Researcher: How does a small helical binder hold a site where aromatic and methionine side chains lie among charged ones? It has to cover the greasy surface while accommodating the charges beside it.

The target is a DUF1801 domain-containing protein: MKQVDAYFQQLTEPNKSCLLALQSIILQQDPDVTAEWKYAMPMYCYKGKMFCFIRVDSKSQLPYIGMVEGKRLNYPGLEQGDRARMKIMTFDPGADLPADVLHEMLNEALDFYRKGIIKIEKEKLNQHTRRAGKR

The starting minibinder is: MSEKFSPEMPVAEQKKRVLELIKKGKTPEEKGEILEEFFKKNGLPPSPVEVLDAVFDELEKEENQ

Folding the sequences together gives this model.
């Protein structure tokens, strides 16, 4: 949370507004989605299990979303490249986000976790419950 | 300084370096902690998504996906 806020605060426009809008879209999908700081980036977790992340790419300077279980998803602009399972979607920060596509993609991705296709370890569930109950 | 990734390091080399680093951990949880501490100390590699992908793929294999 605090590290995630600091990450956004150091960004310049238009990337800052783009990533904040992405975060808002992600958090709206489900009350069990939490913003975490993992691996030095904003990481979004469903009940403690990582499902997506966002950043500005250091080389291209373009914002992107990374889908942890991307191999299970097929959407326009969501690309696997040389990756075994993750996919990324890169945005033009000066254009409107494709909110309808993002909503559909994020909800489908969360269903993998809700339905148990992606297993959430009991230890991670206990850790998530403790954090959620105390926030 | 020598622990940091060069901007020109090939993706395969970035993956190899990180996969060797996390071998120090005995469990998936320890491997994740080692990686977190390394990134905190040294920053992200130039191709962070590809590196994370390789690590998560390795961790999933160990959990008998």

Modeller: Every structure and binding effect here is predicted from computer models of the interface, not measured. Each mutant edits the binder and is compared with the best design so far.

Researcher: Should P46G bind worse than the starting design?

Modeller: Yes, it is predicted to, so proline stays. This binder loop position only grazes target Ser58 and Lys59, and just Lys59 afterwards. Glycine may loosen the loop, since nearby binder Leu44 loses target Met41.

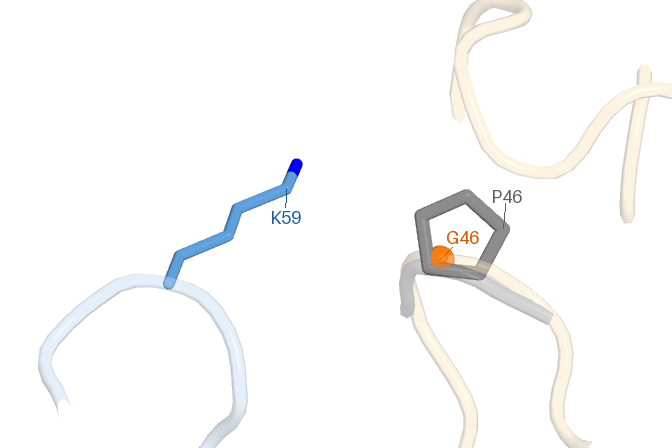
P46G beside target Lys59, with the old side chain gray, the new one orange and target residues blue. Each close-up shows one of several predicted models, with close polar atoms joined by dashes; the discussion ignores those that don't recur across predictions.

Researcher: Which way would binding move with E29K+F56Q?

Modeller: Upward in the prediction, and both edits carry forward. In binder helix 2, Lys29 turns a repulsion with target Glu123 into a salt bridge. In helix 3, Gln56 keeps target Val68 and Met86 but gives up Tyr39 and Met50. The charge reversal looks helpful, though its effect isn't isolated.

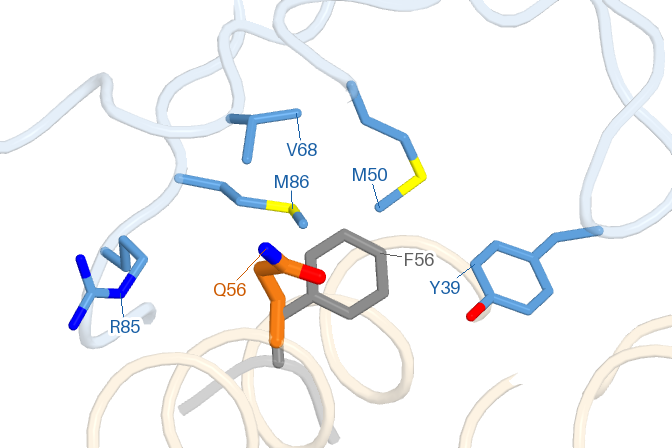
F56Q among target Tyr39, Met50, Val68, Arg85 and Met86.

Researcher: Does E36Q+E63D make a better binder?

Modeller: No, a worse one, as modelled. Binder Gln36 keeps the hydrogen bond to target Tyr39's backbone but offers neighbouring Lys38 no negative charge. The shorter binder Asp63 loses a salt bridge to target Lys49. Either could matter.

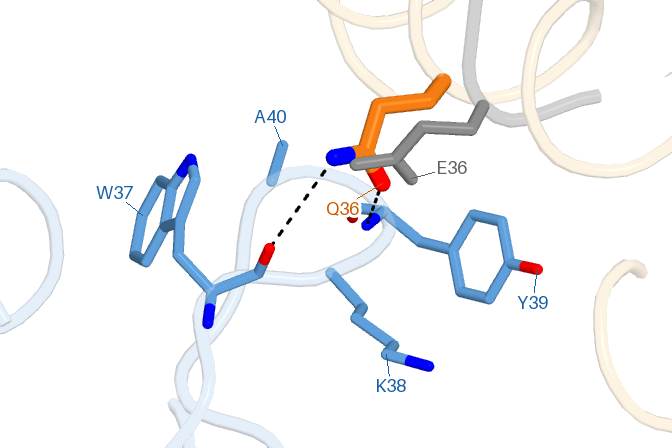
E36Q beside target Lys38 and Tyr39.

Researcher: Should we expect weaker binding from D53E+D57E?

Modeller: Yes, that is the prediction. Binder Glu53 still hydrogen-bonds to the backbone of target Ala84, Arg85 and Met86, and binder Glu57 keeps a salt bridge to Arg85 but leaves Ala84. Longer acids may fit this target loop less comfortably.

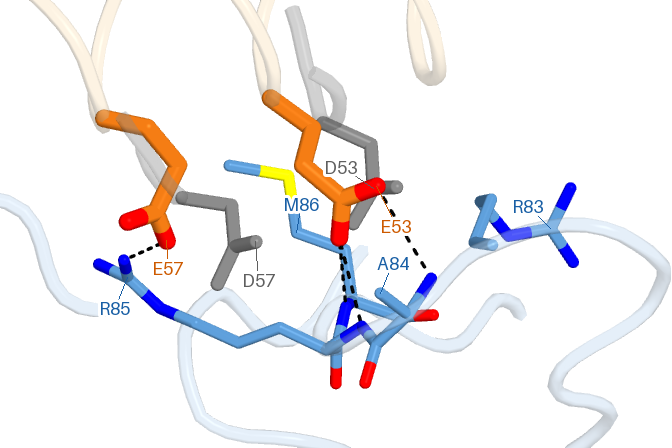
D53E+D57E against target Arg83, Ala84, Arg85 and Met86.

Researcher: Where would Q56K+E60Q take binding?

Modeller: Sharply downward, by the computation. Binder Lys56 pairs with target Glu69 but sits near positive Arg85, while binder Gln60 forfeits a salt bridge to target Lys49. This patch probably tolerates a more positive partner poorly.

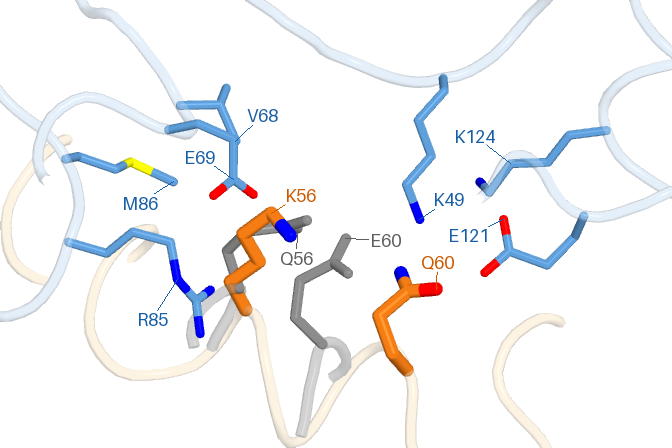
Q56K+E60Q near target Lys49, Glu69 and Arg85.

Researcher: Is L44F+Q56F an improvement?

Modeller: No, predicted binding is far worse. Binder Phe44 adds target Tyr39 and Arg55 to its contacts, and binder Phe56 regains target Met50. However, binder Glu60 and Glu63 lose target Arg85 and Lys49 respectively, so the rings may disturb the surrounding fit.

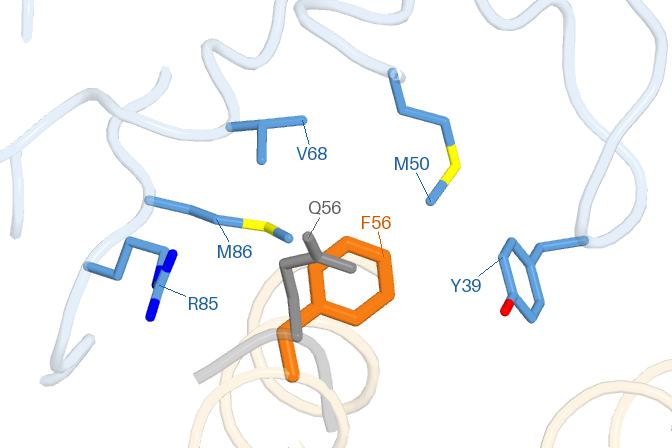
Q56F among target Met50, Val68 and Met86.

Researcher: Should E36K bind worse than the best design so far?

Modeller: Yes, far worse in the model. Binder Lys36 puts a positive charge beside target Lys38 and loses the hydrogen bond to Tyr39's backbone. Both plausibly contribute.

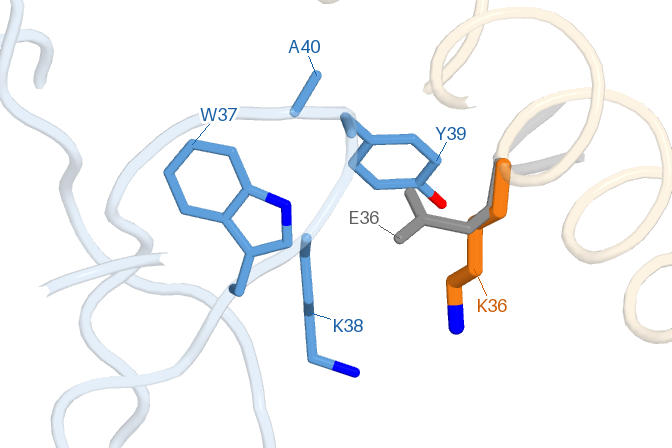
E36K beside target Lys38 and Tyr39.

Researcher: If the binder acquires E63L, which way does binding go?

Modeller: Upward, as predicted, and Leu63 is kept. Binder Glu63 pairs with target Lys49 but lies close to acidic Glu121, whereas leucine rests against Glu121 without repulsion. That apparently outweighs the lost salt bridge.

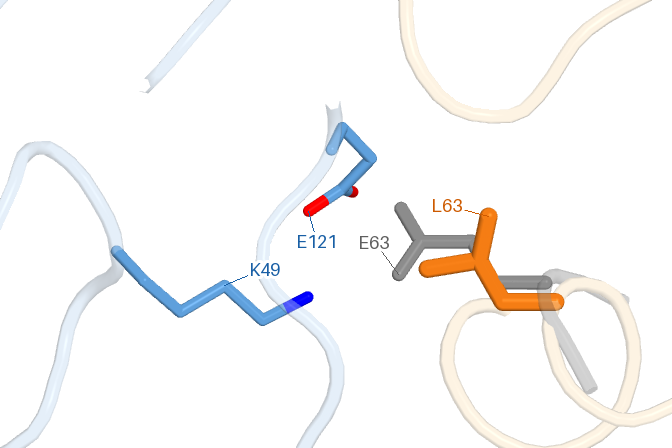
E63L with target Lys49 and Glu121.

Researcher: Does D57E alone help?

Modeller: No, it lowers predicted binding. Either acid touches target Ala84 and forms a salt bridge with Arg85, so the contacts don't explain the drop.

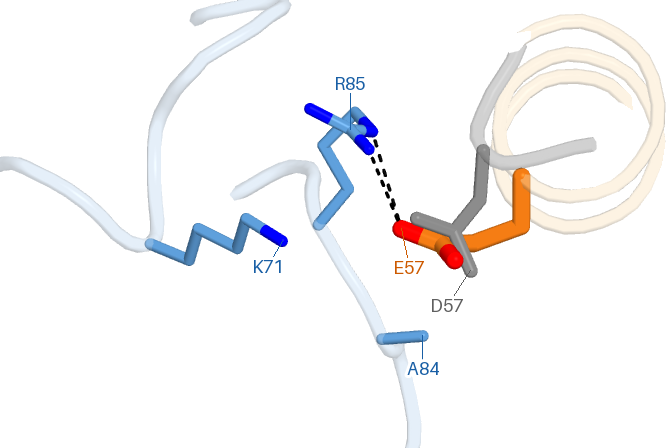
D57E near target Lys71, Ala84 and Arg85.

Researcher: Should E60P+L63I bind worse?

Modeller: No, about the same is expected, and it isn't adopted. Binder Pro60 loses the salt bridge to target Lys49, and the pose shifts. Binder Ile63 now meets target Glu36, Lys38, Cys45 and Met50, with a backbone hydrogen bond to Gly48. Gains may offset losses.

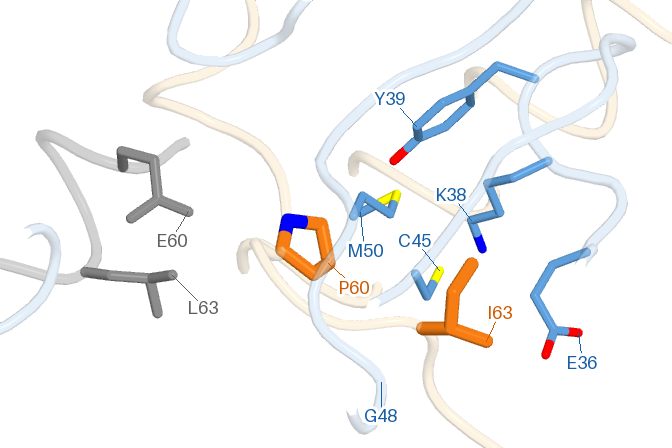
E60P+L63I near target Glu36, Lys38, Cys45, Gly48 and Met50, with the old binder laid onto the new pose.

Researcher: Which direction would L52M move binding?

Modeller: Probably nowhere; the prediction stays flat, so leucine remains. Methionine keeps target Tyr39, Met41 and Met86 and also reaches Phe53. This hydrophobic patch seems to accept either side chain.

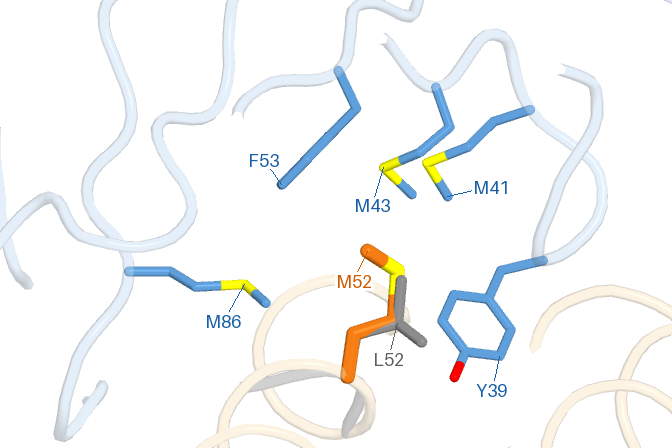
L52M among target Tyr39, Met41, Phe53 and Met86.

Researcher: Does E36N+E50Q improve the binder?

Modeller: No, it is predicted to be far worse, with no reliable bound arrangement. The edits neutralize binder Glu36, beside target Lys38, and binder Glu50, which pairs with target Arg83. Lost attraction is plausible, but the new contacts are unknown.

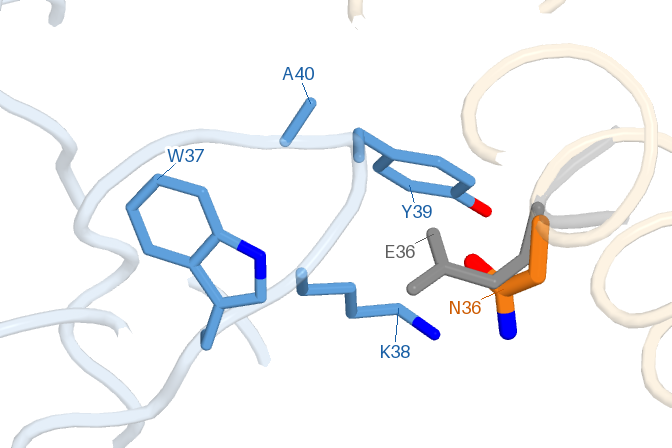
E36N laid onto the earlier design's pose, beside target Lys38 and Tyr39.

Researcher: Would L44D+N64Y weaken binding?

Modeller: Yes, according to the model. Binder Asp44 trades packing against target Ala40, Met41 and Arg55 for a salt bridge with Arg55. Binder Tyr64 turns a glancing contact with target Lys119 into packing and a backbone hydrogen bond. These gains may not repay the lost hydrophobic cover.

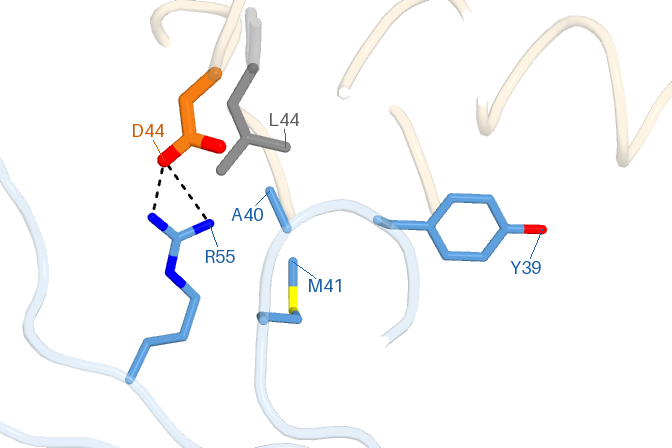
L44D near target Ala40, Met41 and Arg55.

Researcher: Where would binding go with D53Q?

Modeller: Steeply down in the prediction, and the binder can't be placed with confidence. Binder Asp53 hydrogen-bonds to the target backbone from Ala84 to Met86. A short carboxylate probably suits that loop better than a longer, neutral amide.

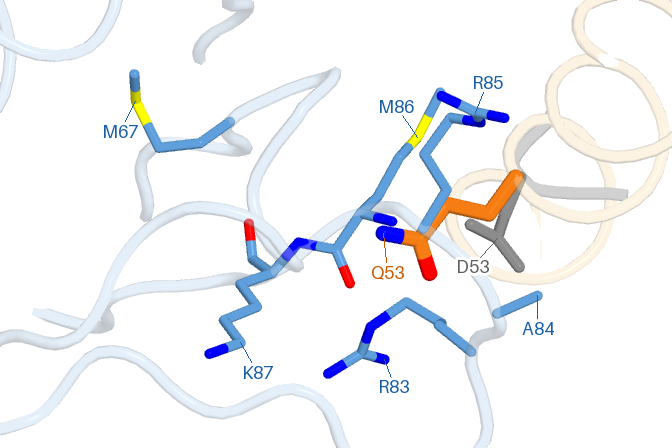
D53Q laid onto the earlier design's pose, against target Ala84, Arg85 and Met86.

Researcher: Does E36D+F39I make a better binder?

Modeller: Yes, a better predicted one, and both edits are kept. Binder Asp36 retains target Lys38 and the hydrogen bond to Tyr39's backbone, while binder Ile39 takes over the packing against target Tyr39. Smaller side chains may fit more snugly, but the contacts neither explain the gain nor single out an edit.

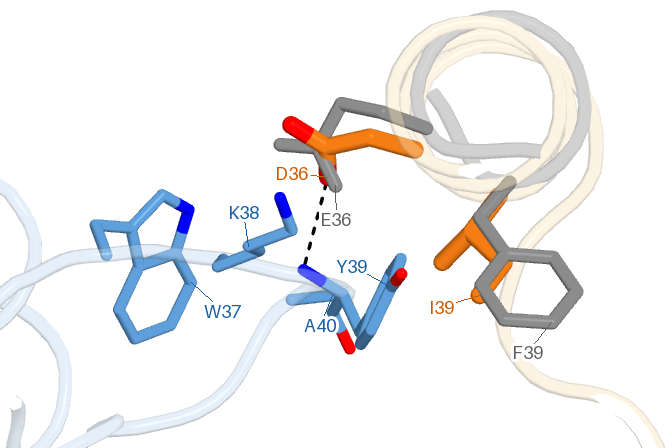
E36D+F39I beside target Lys38, Tyr39 and Ala40.

Researcher: Should L35F bind worse than that design?

Modeller: Yes, it is expected to. Both side chains lie against target Tyr39, but with phenylalanine, binder Asp36 loses target Lys38. The ring may nudge its neighbour aside.

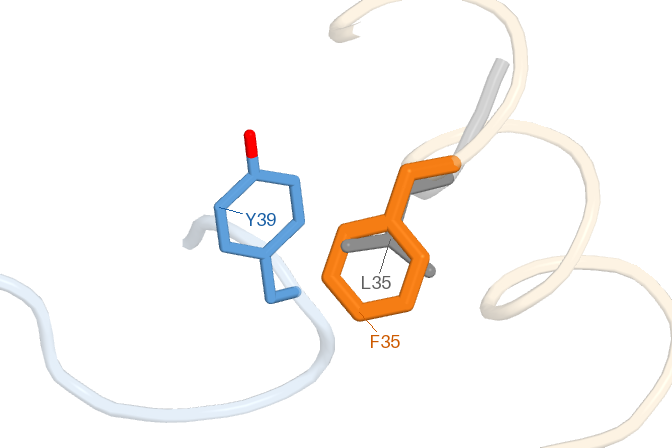
L35F against target Tyr39.

Researcher: Which way would E60R push binding?

Modeller: Downward, as computed. Binder Arg60 gains a salt bridge to target Glu69, but faces like charges in target Lys49 and Arg85 and loses glutamate's pairing with Lys49. The balance seems to favor an acid over a base.

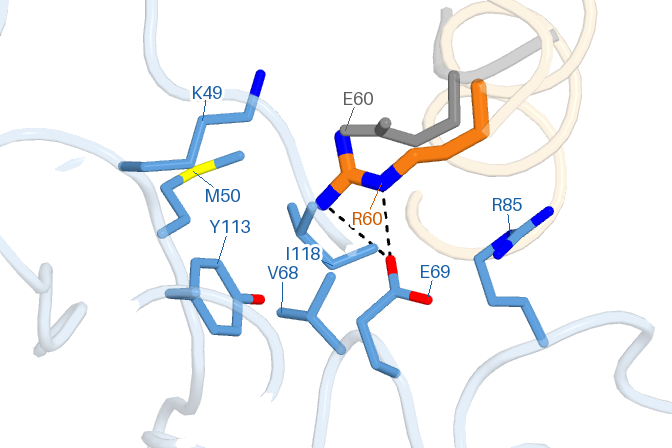
E60R among target Lys49, Glu69 and Arg85.

Researcher: Is L44V+D53Q a better binder?

Modeller: No, a far worse one by prediction. The smaller binder Val44 loses target Met41. Binder Gln53 keeps the backbone hydrogen bonds here but leaves target Arg83. D53Q's earlier result alone suggests it could account for much of the drop.

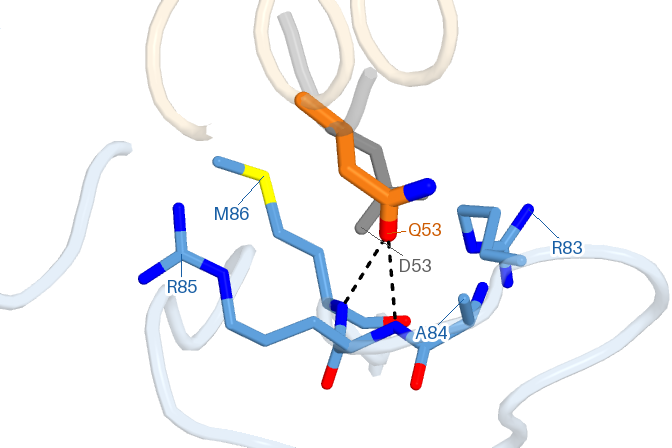
D53Q against target Arg83, Ala84, Arg85 and Met86.

Researcher: Should I39L bind worse?

Modeller: Yes, far worse in the prediction, with no trustworthy placement. Binder Ile39 rests on target Tyr39, and leucine only moves a branch. Shape may matter, but phenylalanine also fits there, so the cause is unclear.

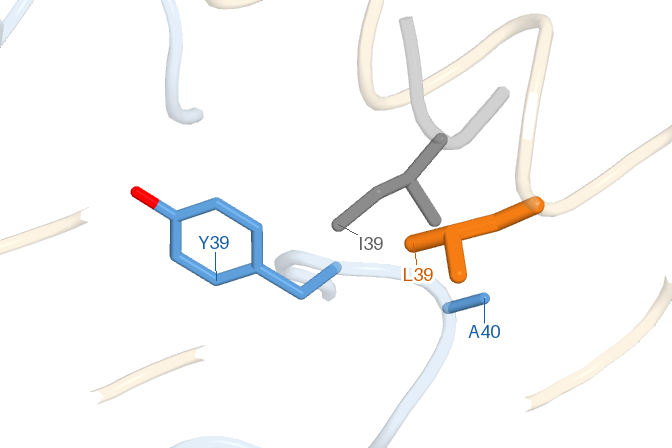
I39L laid onto the earlier design's pose, beside target Tyr39 and Ala40.

Researcher: Which design comes out best overall?

Modeller: The one carrying E29K+E36D+F39I+F56Q+E63L. Its interface is confidently modelled, and it is predicted to bind far better than the start.

Its sequence is: MSEKFSPEMPVAEQKKRVLELIKKGKTPKEKGEILDEFIKKNGLPPSPVEVLDAVQDELEKELNQ

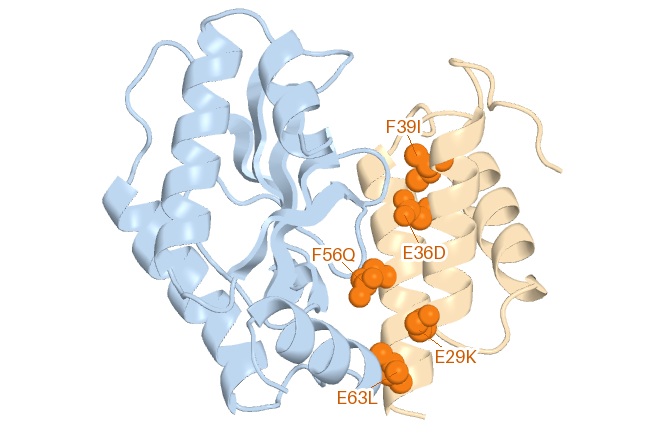
The whole final complex, target pale blue and binder pale orange, with side chains that differ from the start as orange spheres.

Researcher: So what does this target want from a binder?

Modeller: The predictions favor a hydrophobic centre edged with acids. Binder Leu35, Ile39, Leu44 and Leu52 cover target Tyr39 and Met41, with methionine also tolerated at 52. Binder Val49, never varied, sits on target Phe53, Tyr64 and Ile88.

Around these, the models favor aspartate at binder 53 for the target's Ala84 to Met86 backbone, an acid at binder 36 beside target Lys38, and aspartate at binder 57 for target Arg85. Binder Glu50 and Glu60 pair with target Arg83 and Lys49. Near the target's own acids the preference changes: binder Leu63 suits target Glu121, and binder Lys29, favored together with Gln56, meets target Glu123.

The predictions argue against positive charge at binder 36 or 60, longer side chains at 53 or 57, phenylalanine at 35 or at both 44 and 56, leucine at 39, and glycine at 46. Added contacts alone don't ensure better predicted binding.